The target is the bacterial protein YffB, from Pseudomonadota, or possibly one domain of it: MTELYGIRNCDTCKKARAWLETRGIAYRFHELRENGLDRPVLEEMERALGWESLLNRRSTTWRQLSETDRQDLTREKSLQLMLRFPTLIKRPVLVANDKIFAGFSPEQYQGIL

The starting design is a nanobody of 123 residues: QVQLQESGGGLVQAGGSLRLSCTTSGRTSDIDLLSWFRQAPGEEREFVGAILWDGDYVDYADSVKGRFTISRDNAKNTFYLQMNSLKTEDTAVYYCAAIVGWYLEDGKKHRYWGQGTQVTVSS

Co-folded model of the target and the binder:
Amino acid sequence: MTELYGIRNCDTCKKARAWLETRGIAYRFHELRENGLDRPVLEEMERALGWESLLNRRSTTWRQLSETDRQDLTREKSLQLMLRFPTLIKRPVLVANDKIFAGFSPEQYQGIL
Amino acid sequence: QVQLQESGGGLVQAGGSLRLSCTTSGRTSDIDLLSWFRQAPGEEREFVGAILWDGDYVDYADSVKGRFTISRDNAKNTFYLQMNSLKTEDTAVYYCAAIVGWYLEDGKKHRYWGQGTQVTVSS
Repeated sequence: MTELYGIRNCDTCKKARAWLETRGIAYRFHELRENGLDRPVLEEMERALGWESLLNRRSTTWRQLSETDRQDLTREKSLQLMLRFPTLIKRPVLVANDKIFAGFSPEQYQGIL
Repeated sequence: QVQLQESGGGLVQAGGSLRLSCTTSGRTSDIDLLSWFRQAPGEEREFVGAILWDGDYVDYADSVKGRFTISRDNAKNTFYLQMNSLKTEDTAVYYCAAIVGWYLEDGKKHRYWGQGTQVTVSS
């Protein structure tokens, strides 16, 4: 089953959904802001991508964190931040065919799907 | 519910141009994606191109890139397919389609189709 994690009104997420729809690919969309993310799922993403790569430091959410929250990042601290604030996670995240990819790239999507 | 109606089909010589229109009505505020498809006799329906309802994203099939352009006029609830440099292999019934709602999971996706408009390209 193809899983896509993201934000409904995110431009990159919309592009990914449009790409899947035009190619008739069945997928399930998981809205991170409304539904959050289970820790086991986040850990699977982190295992595949690395917490440093998965953390979106360009987000408005990142800029709104306290100085203390942004300092001394570790794997565990970063996971806790992403669980508390799912909009810190790079998006969309595609999970399909035993692969995980963050962002949208037609070339990468074609290779995975 | 969303209704779609195509218009603008007809007979055109190879190398010519034609513009198709797709007028949307009903609950159009729920539309996420508009697409053009085509179907030649004896063939399966083929993707032509798509445009996000409210975005800058447009996608085209490789066979029509550079020749076809999708645009929209939200004030008229109308979307267009401008077809240039037409070839005989472009002959088909052209359909517009709309994806409604963000429930794009298995069994929850809603897609609406127009009735189709014939495009015939003569040599």

Residues are numbered sequentially along each chain, not by an antibody scheme. Every structure and every change in binding here is computed, not measured.

The binder sits mainly against a helical stretch of the target from K14 to R23. Binder L33 rests on target A18, F47 on T22, L52 on K14, and Y57 on K15 and A18. Binder W102 lies against target K14 and R17, with a backbone hydrogen bond to R17. Salt bridges join binder D54 to target K14, D59 to R23, and both K109 and R111 to E21.

If you try W102L in the binder's CDR3, what outcome would you anticipate? A predicted improvement, and the mutation is carried forward. Leucine keeps the backbone hydrogen bond to target R17 but lies against A18 and E21 instead of K14 and R17. Binder L52 gains target K15 and binder Y57 gains target F104, although binder D54 nears the like-charged target D11. The smaller side chain may let the whole binder settle more closely.

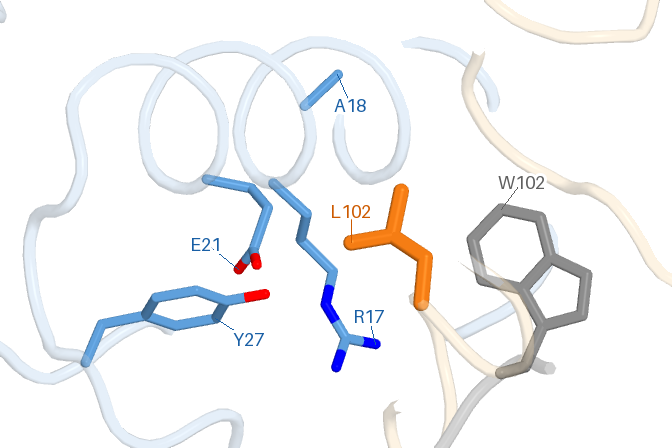
W102L, with the old binder laid onto the new pose, the old side chain gray, the new one orange, and target R17, A18, E21 and Y27 blue. Only one of the repeated predictions is pictured each time, with dashes for its possible hydrogen bonds; the discussion ignores those that don't recur across predictions.

Does the L52D variant bind more tightly than the running best? No; predicted binding is far weaker. This CDR2 leucine covers target K14, K15 and A18, whereas the aspartate variant cannot be placed reliably. An acid beside two lysines looks attractive, but their long hydrocarbon stems probably need a nonpolar partner here.

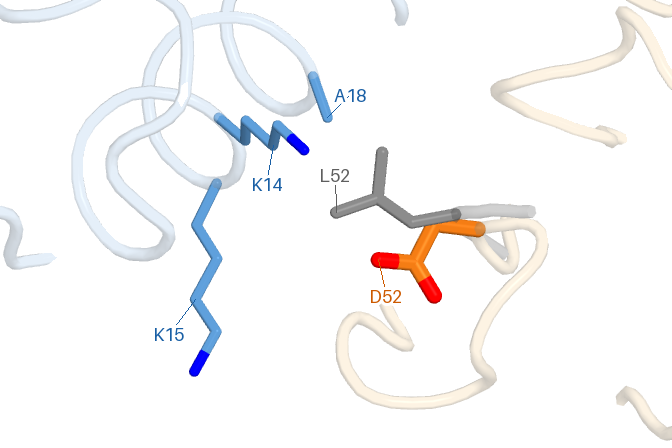
L52D beside target K14, K15 and A18.

Is L102E likely to strengthen binding? No, it probably weakens it greatly. Leucine contacts target A18 and E21, and with glutamate no dependable pose emerges. A plausible cause is that a negative charge replaces nonpolar packing right beside the acidic E21.

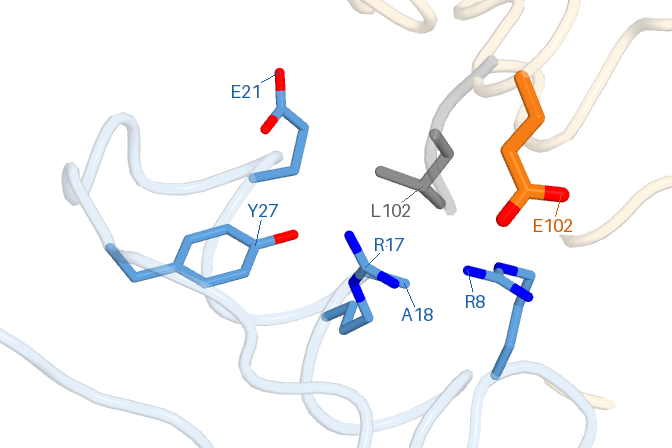
L102E laid onto the earlier design's pose, with target R8, R17, A18, E21 and Y27.

Would A50N disrupt binding? Yes, it is predicted to do so severely. The CDR2 alanine only grazes target T22, and the variant has no trustworthy pose to inspect. Asparagine may bury a polar amide where it finds no hydrogen-bond partners.

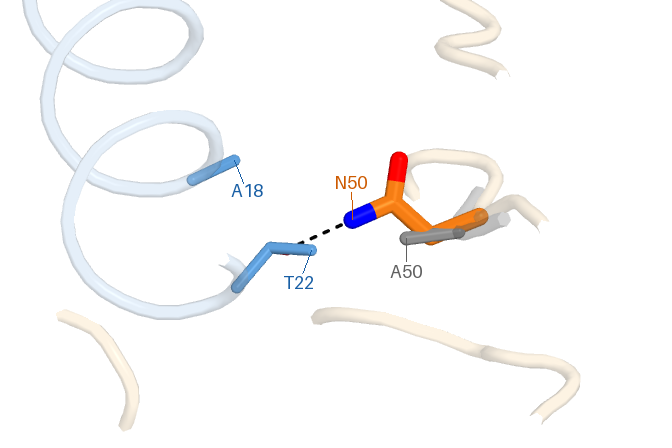
A50N beside target A18 and T22.

Does I99L affect how the binder binds? It doesn't appear to in the prediction, so isoleucine stays. Either isomer lets this CDR3 position rest on target E21. Binder L102 gains packing against target R17 while binder R111 loses its salt bridge to target E21, changes that may offset each other.

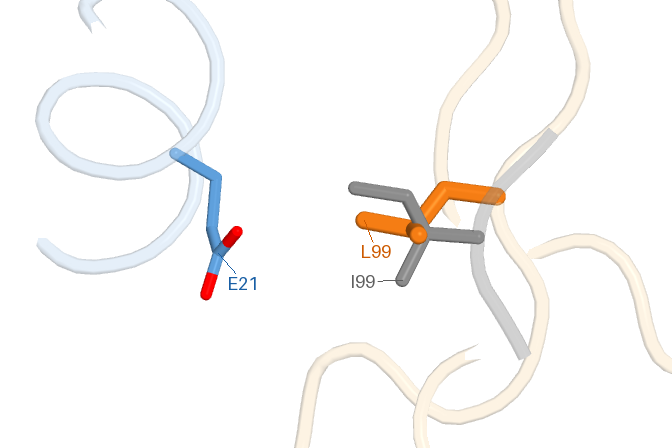
I99L beside target E21.

How does L102N change binding? It erodes predicted binding. Leucine's packing against target A18 and E21 and its backbone hydrogen bond to R17 give way to a glancing contact with R8. Binder R111 also loses its bridge to target E21. Binder D54 moves clear of target D11, but that relief seems too small to compensate.

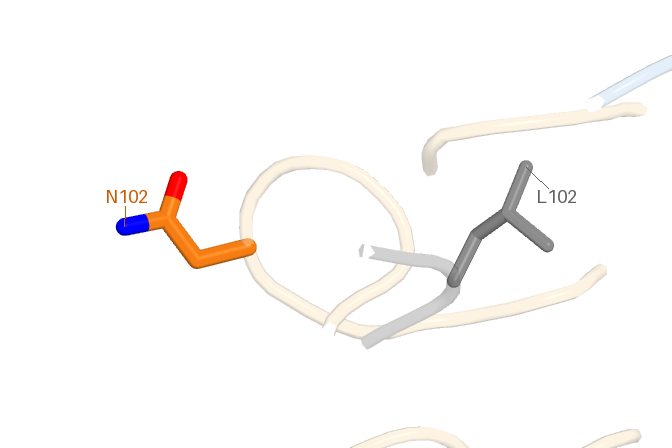
L102N, with the old binder laid onto the new pose and no target residue close enough to draw.

If you try A50L, what would you anticipate? An improvement in computed binding, making this the running best. Leucine packs against target T22, which alanine hardly reaches. Binder L33 and F37 also close on that threonine, binder F47 gains target R23, and binder D54 leaves target D11. Given the result with the similarly sized asparagine, this site seems to reward added bulk when it is nonpolar.

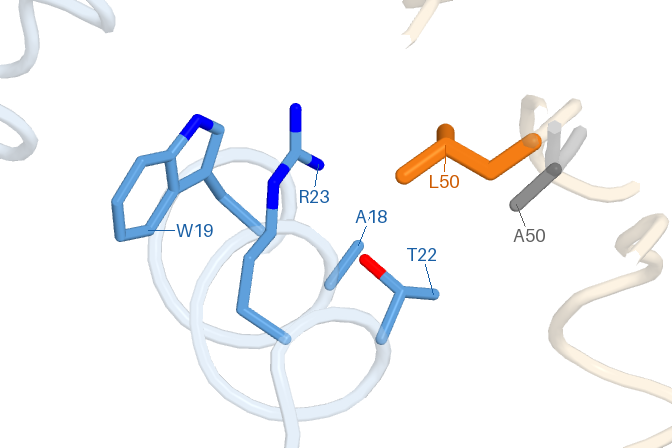
A50L among target A18, W19, T22 and R23.

Does the Y57W variant bind more tightly than the running best? Yes, it is predicted to, and the mutation is kept. Both rings at this CDR2 position lie against target K15 and F104. The partners are unchanged, so the contacts alone don't explain the gain, though the broader indole may cover them more fully.

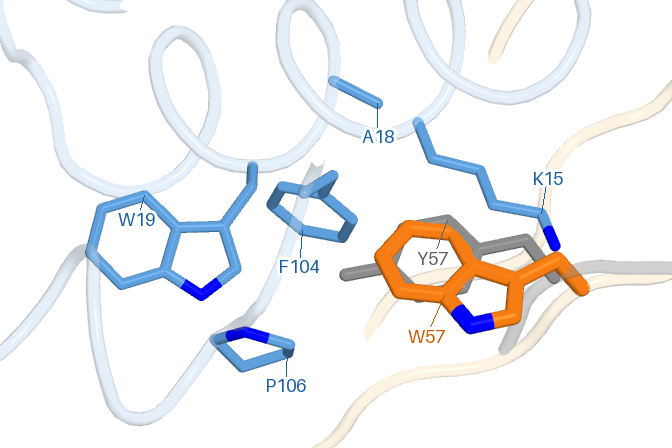
Y57W among target K15, A18, W19, F104 and P106.

Is L52F likely to strengthen binding? No, it probably weakens it. Leucine by now rests only on target K15, while phenylalanine reaches K14 and A18 too. However, binder L33 loses target T22, binder I99 loses target E21, and binder E105 approaches the like-charged target E34. The ring may win local contact by shifting the rest of the interface.

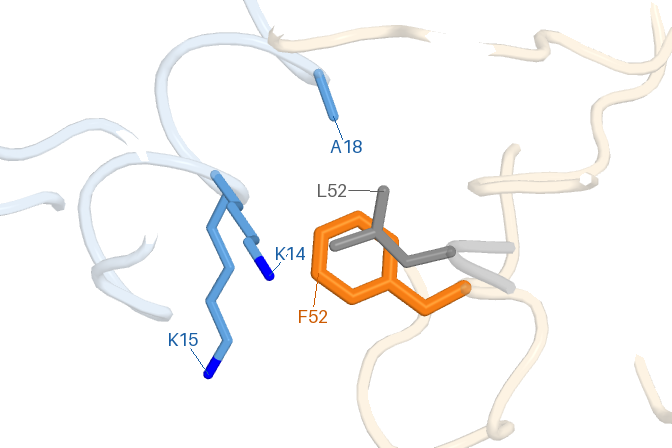
L52F beside target K14, K15 and A18.

Would L104S in the binder's CDR3 disrupt binding? No, it enhances modelled binding and joins the running best. The position itself hardly meets the target, with leucine brushing R17 and serine brushing R8. Around it, binder L102 regains its backbone hydrogen bond to target R17, and binder E105 settles against target R8, though near E34. Meanwhile binder I99 loses target E21, L102 loses target A18, and Y103 loses a backbone hydrogen bond to target R8. These mixed changes give no clear explanation, but the benefit may come from a rearranged loop.

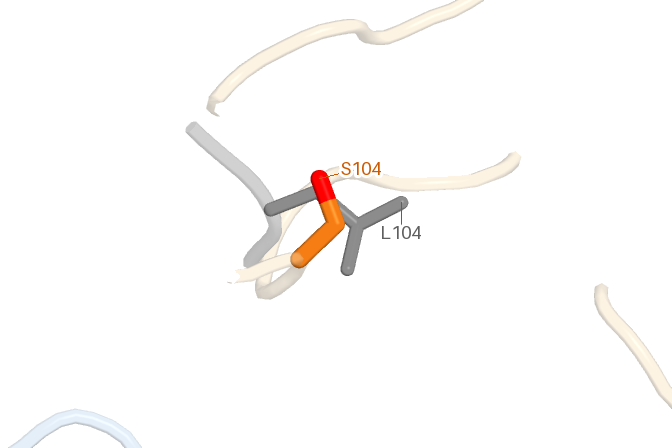
L104S, with no target residue close enough to draw.

Does K109P affect binding? It doesn't appear to in the model, and lysine stays. This CDR3 lysine lies against target E21 and forms a salt bridge with it, whereas proline scarcely reaches it. The bridge may be worth little overall, as is common where water competes for charged groups.

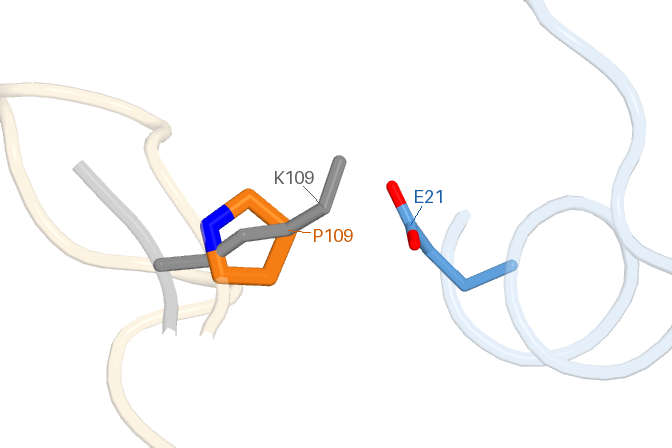
K109P beside target E21.

How does E105Y change binding? It leaves predicted binding as is, so the mutation is not kept. Glutamate at this CDR3 position leans on target R8 and sits near the acidic E34, while tyrosine contacts both. Removing the like-charge pairing brings no evident benefit, suggesting that it costs little.

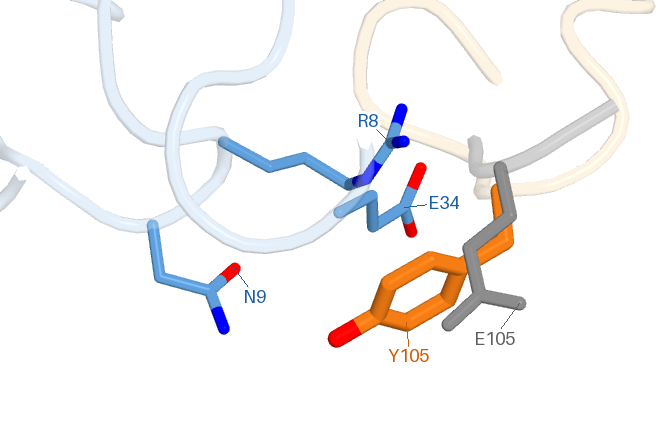
E105Y beside target R8, N9 and E34.

If you try Y103H, what would you anticipate? A decline in predicted binding. The CDR3 tyrosine hydrogen-bonds to the backbone of target K14 and lies along K14 and R17. Histidine still touches K14 but turns to target R8 for packing and a backbone hydrogen bond, while binder E105 loses that arginine. Binder L52 and D54 regain target K14 and binder I99 regains target E21, yet these apparently cannot replace tyrosine's reach and hydroxyl.

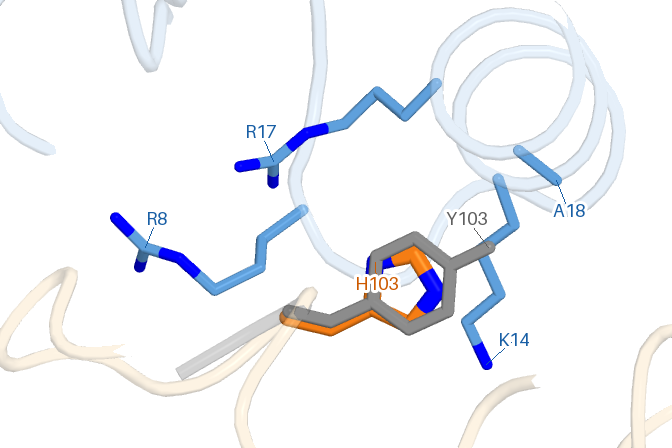
Y103H among target R8, K14, R17 and A18.

Does L102N, made on the current running best, bind more tightly? No; computed binding is weaker, as in the earlier step. This time the backbone hydrogen bond to target R17 survives, and only the packing against target E21 disappears. That points more directly to the value of leucine's nonpolar side chain.

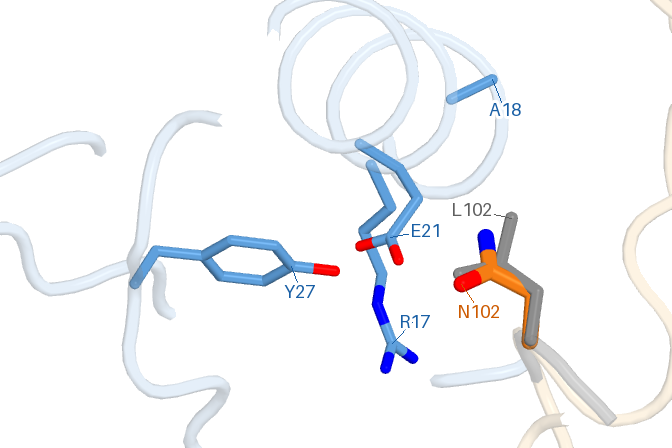
L102N among target R17, A18, E21 and Y27.

Is E105G likely to strengthen binding? No, it is probably neutral, and glutamate stays. Glycine gives up most of the contact with target R8 but also removes the charge near target E34. With glutamate, tyrosine and glycine faring alike, this side chain seems to matter little.

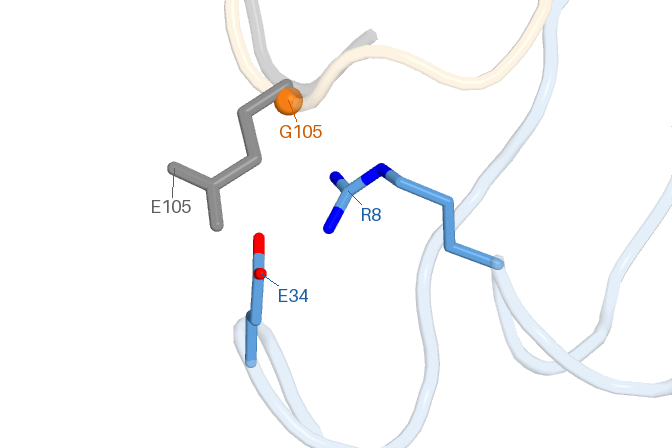
E105G beside target R8 and E34.

Would S35N disrupt binding? Yes, predicted binding weakens, so serine stays. The CDR1 serine only skims target T22, while asparagine presses against it. The added contact may bring a polar amide into a spot already surrounded by the binder's nonpolar side chains.

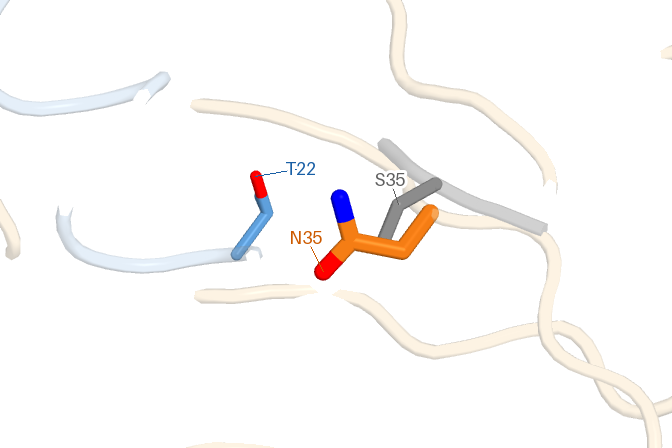
S35N beside target T22.

The best design overall carries A50L/Y57W/W102L/L104S, has a confidently modelled interface, and is predicted to bind far better than the start: QVQLQESGGGLVQAGGSLRLSCTTSGRTSDIDLLSWFRQAPGEEREFVGLILWDGDWVDYADSVKGRFTISRDNAKNTFYLQMNSLKTEDTAVYYCAAIVGLYSEDGKKHRYWGQGTQVTVSS

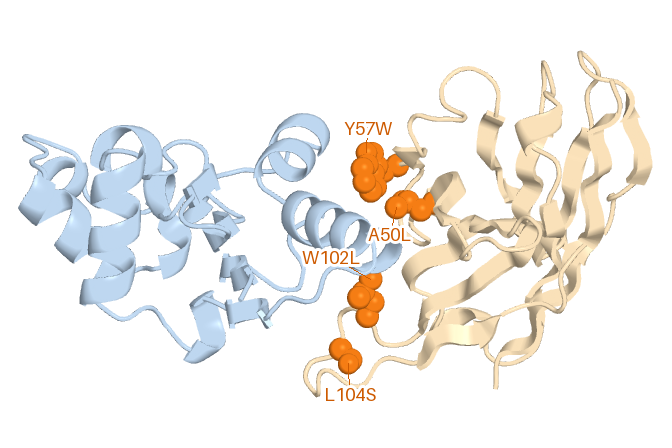
The whole final complex, with the target pale blue, the binder pale orange, and side chains that differ from the start as orange spheres.

What does this target want from a binder? The predictions favor nonpolar cover along its K14 to R23 stretch, despite the many charges there. Binder L50, with L33, F37 and F47, surrounds target T22, and a broad aromatic at binder position 57 covers target K15 and F104. In CDR3, they favor leucine at 102 against target E21, tyrosine at 103 against target K14 and R17, and serine over leucine at 104. Binder D59 keeps its salt bridge to target R23, though no step tests it, while binder positions 99, 105 and 109 tolerate the substitutions tried.

The predictions disfavor acids at binder positions 52 and 102, asparagine at 35, 50 and 102, and histidine at 103. They also prefer leucine to the larger rings tried at 52 and 102, so added bulk seems to help only where the interface has room for it.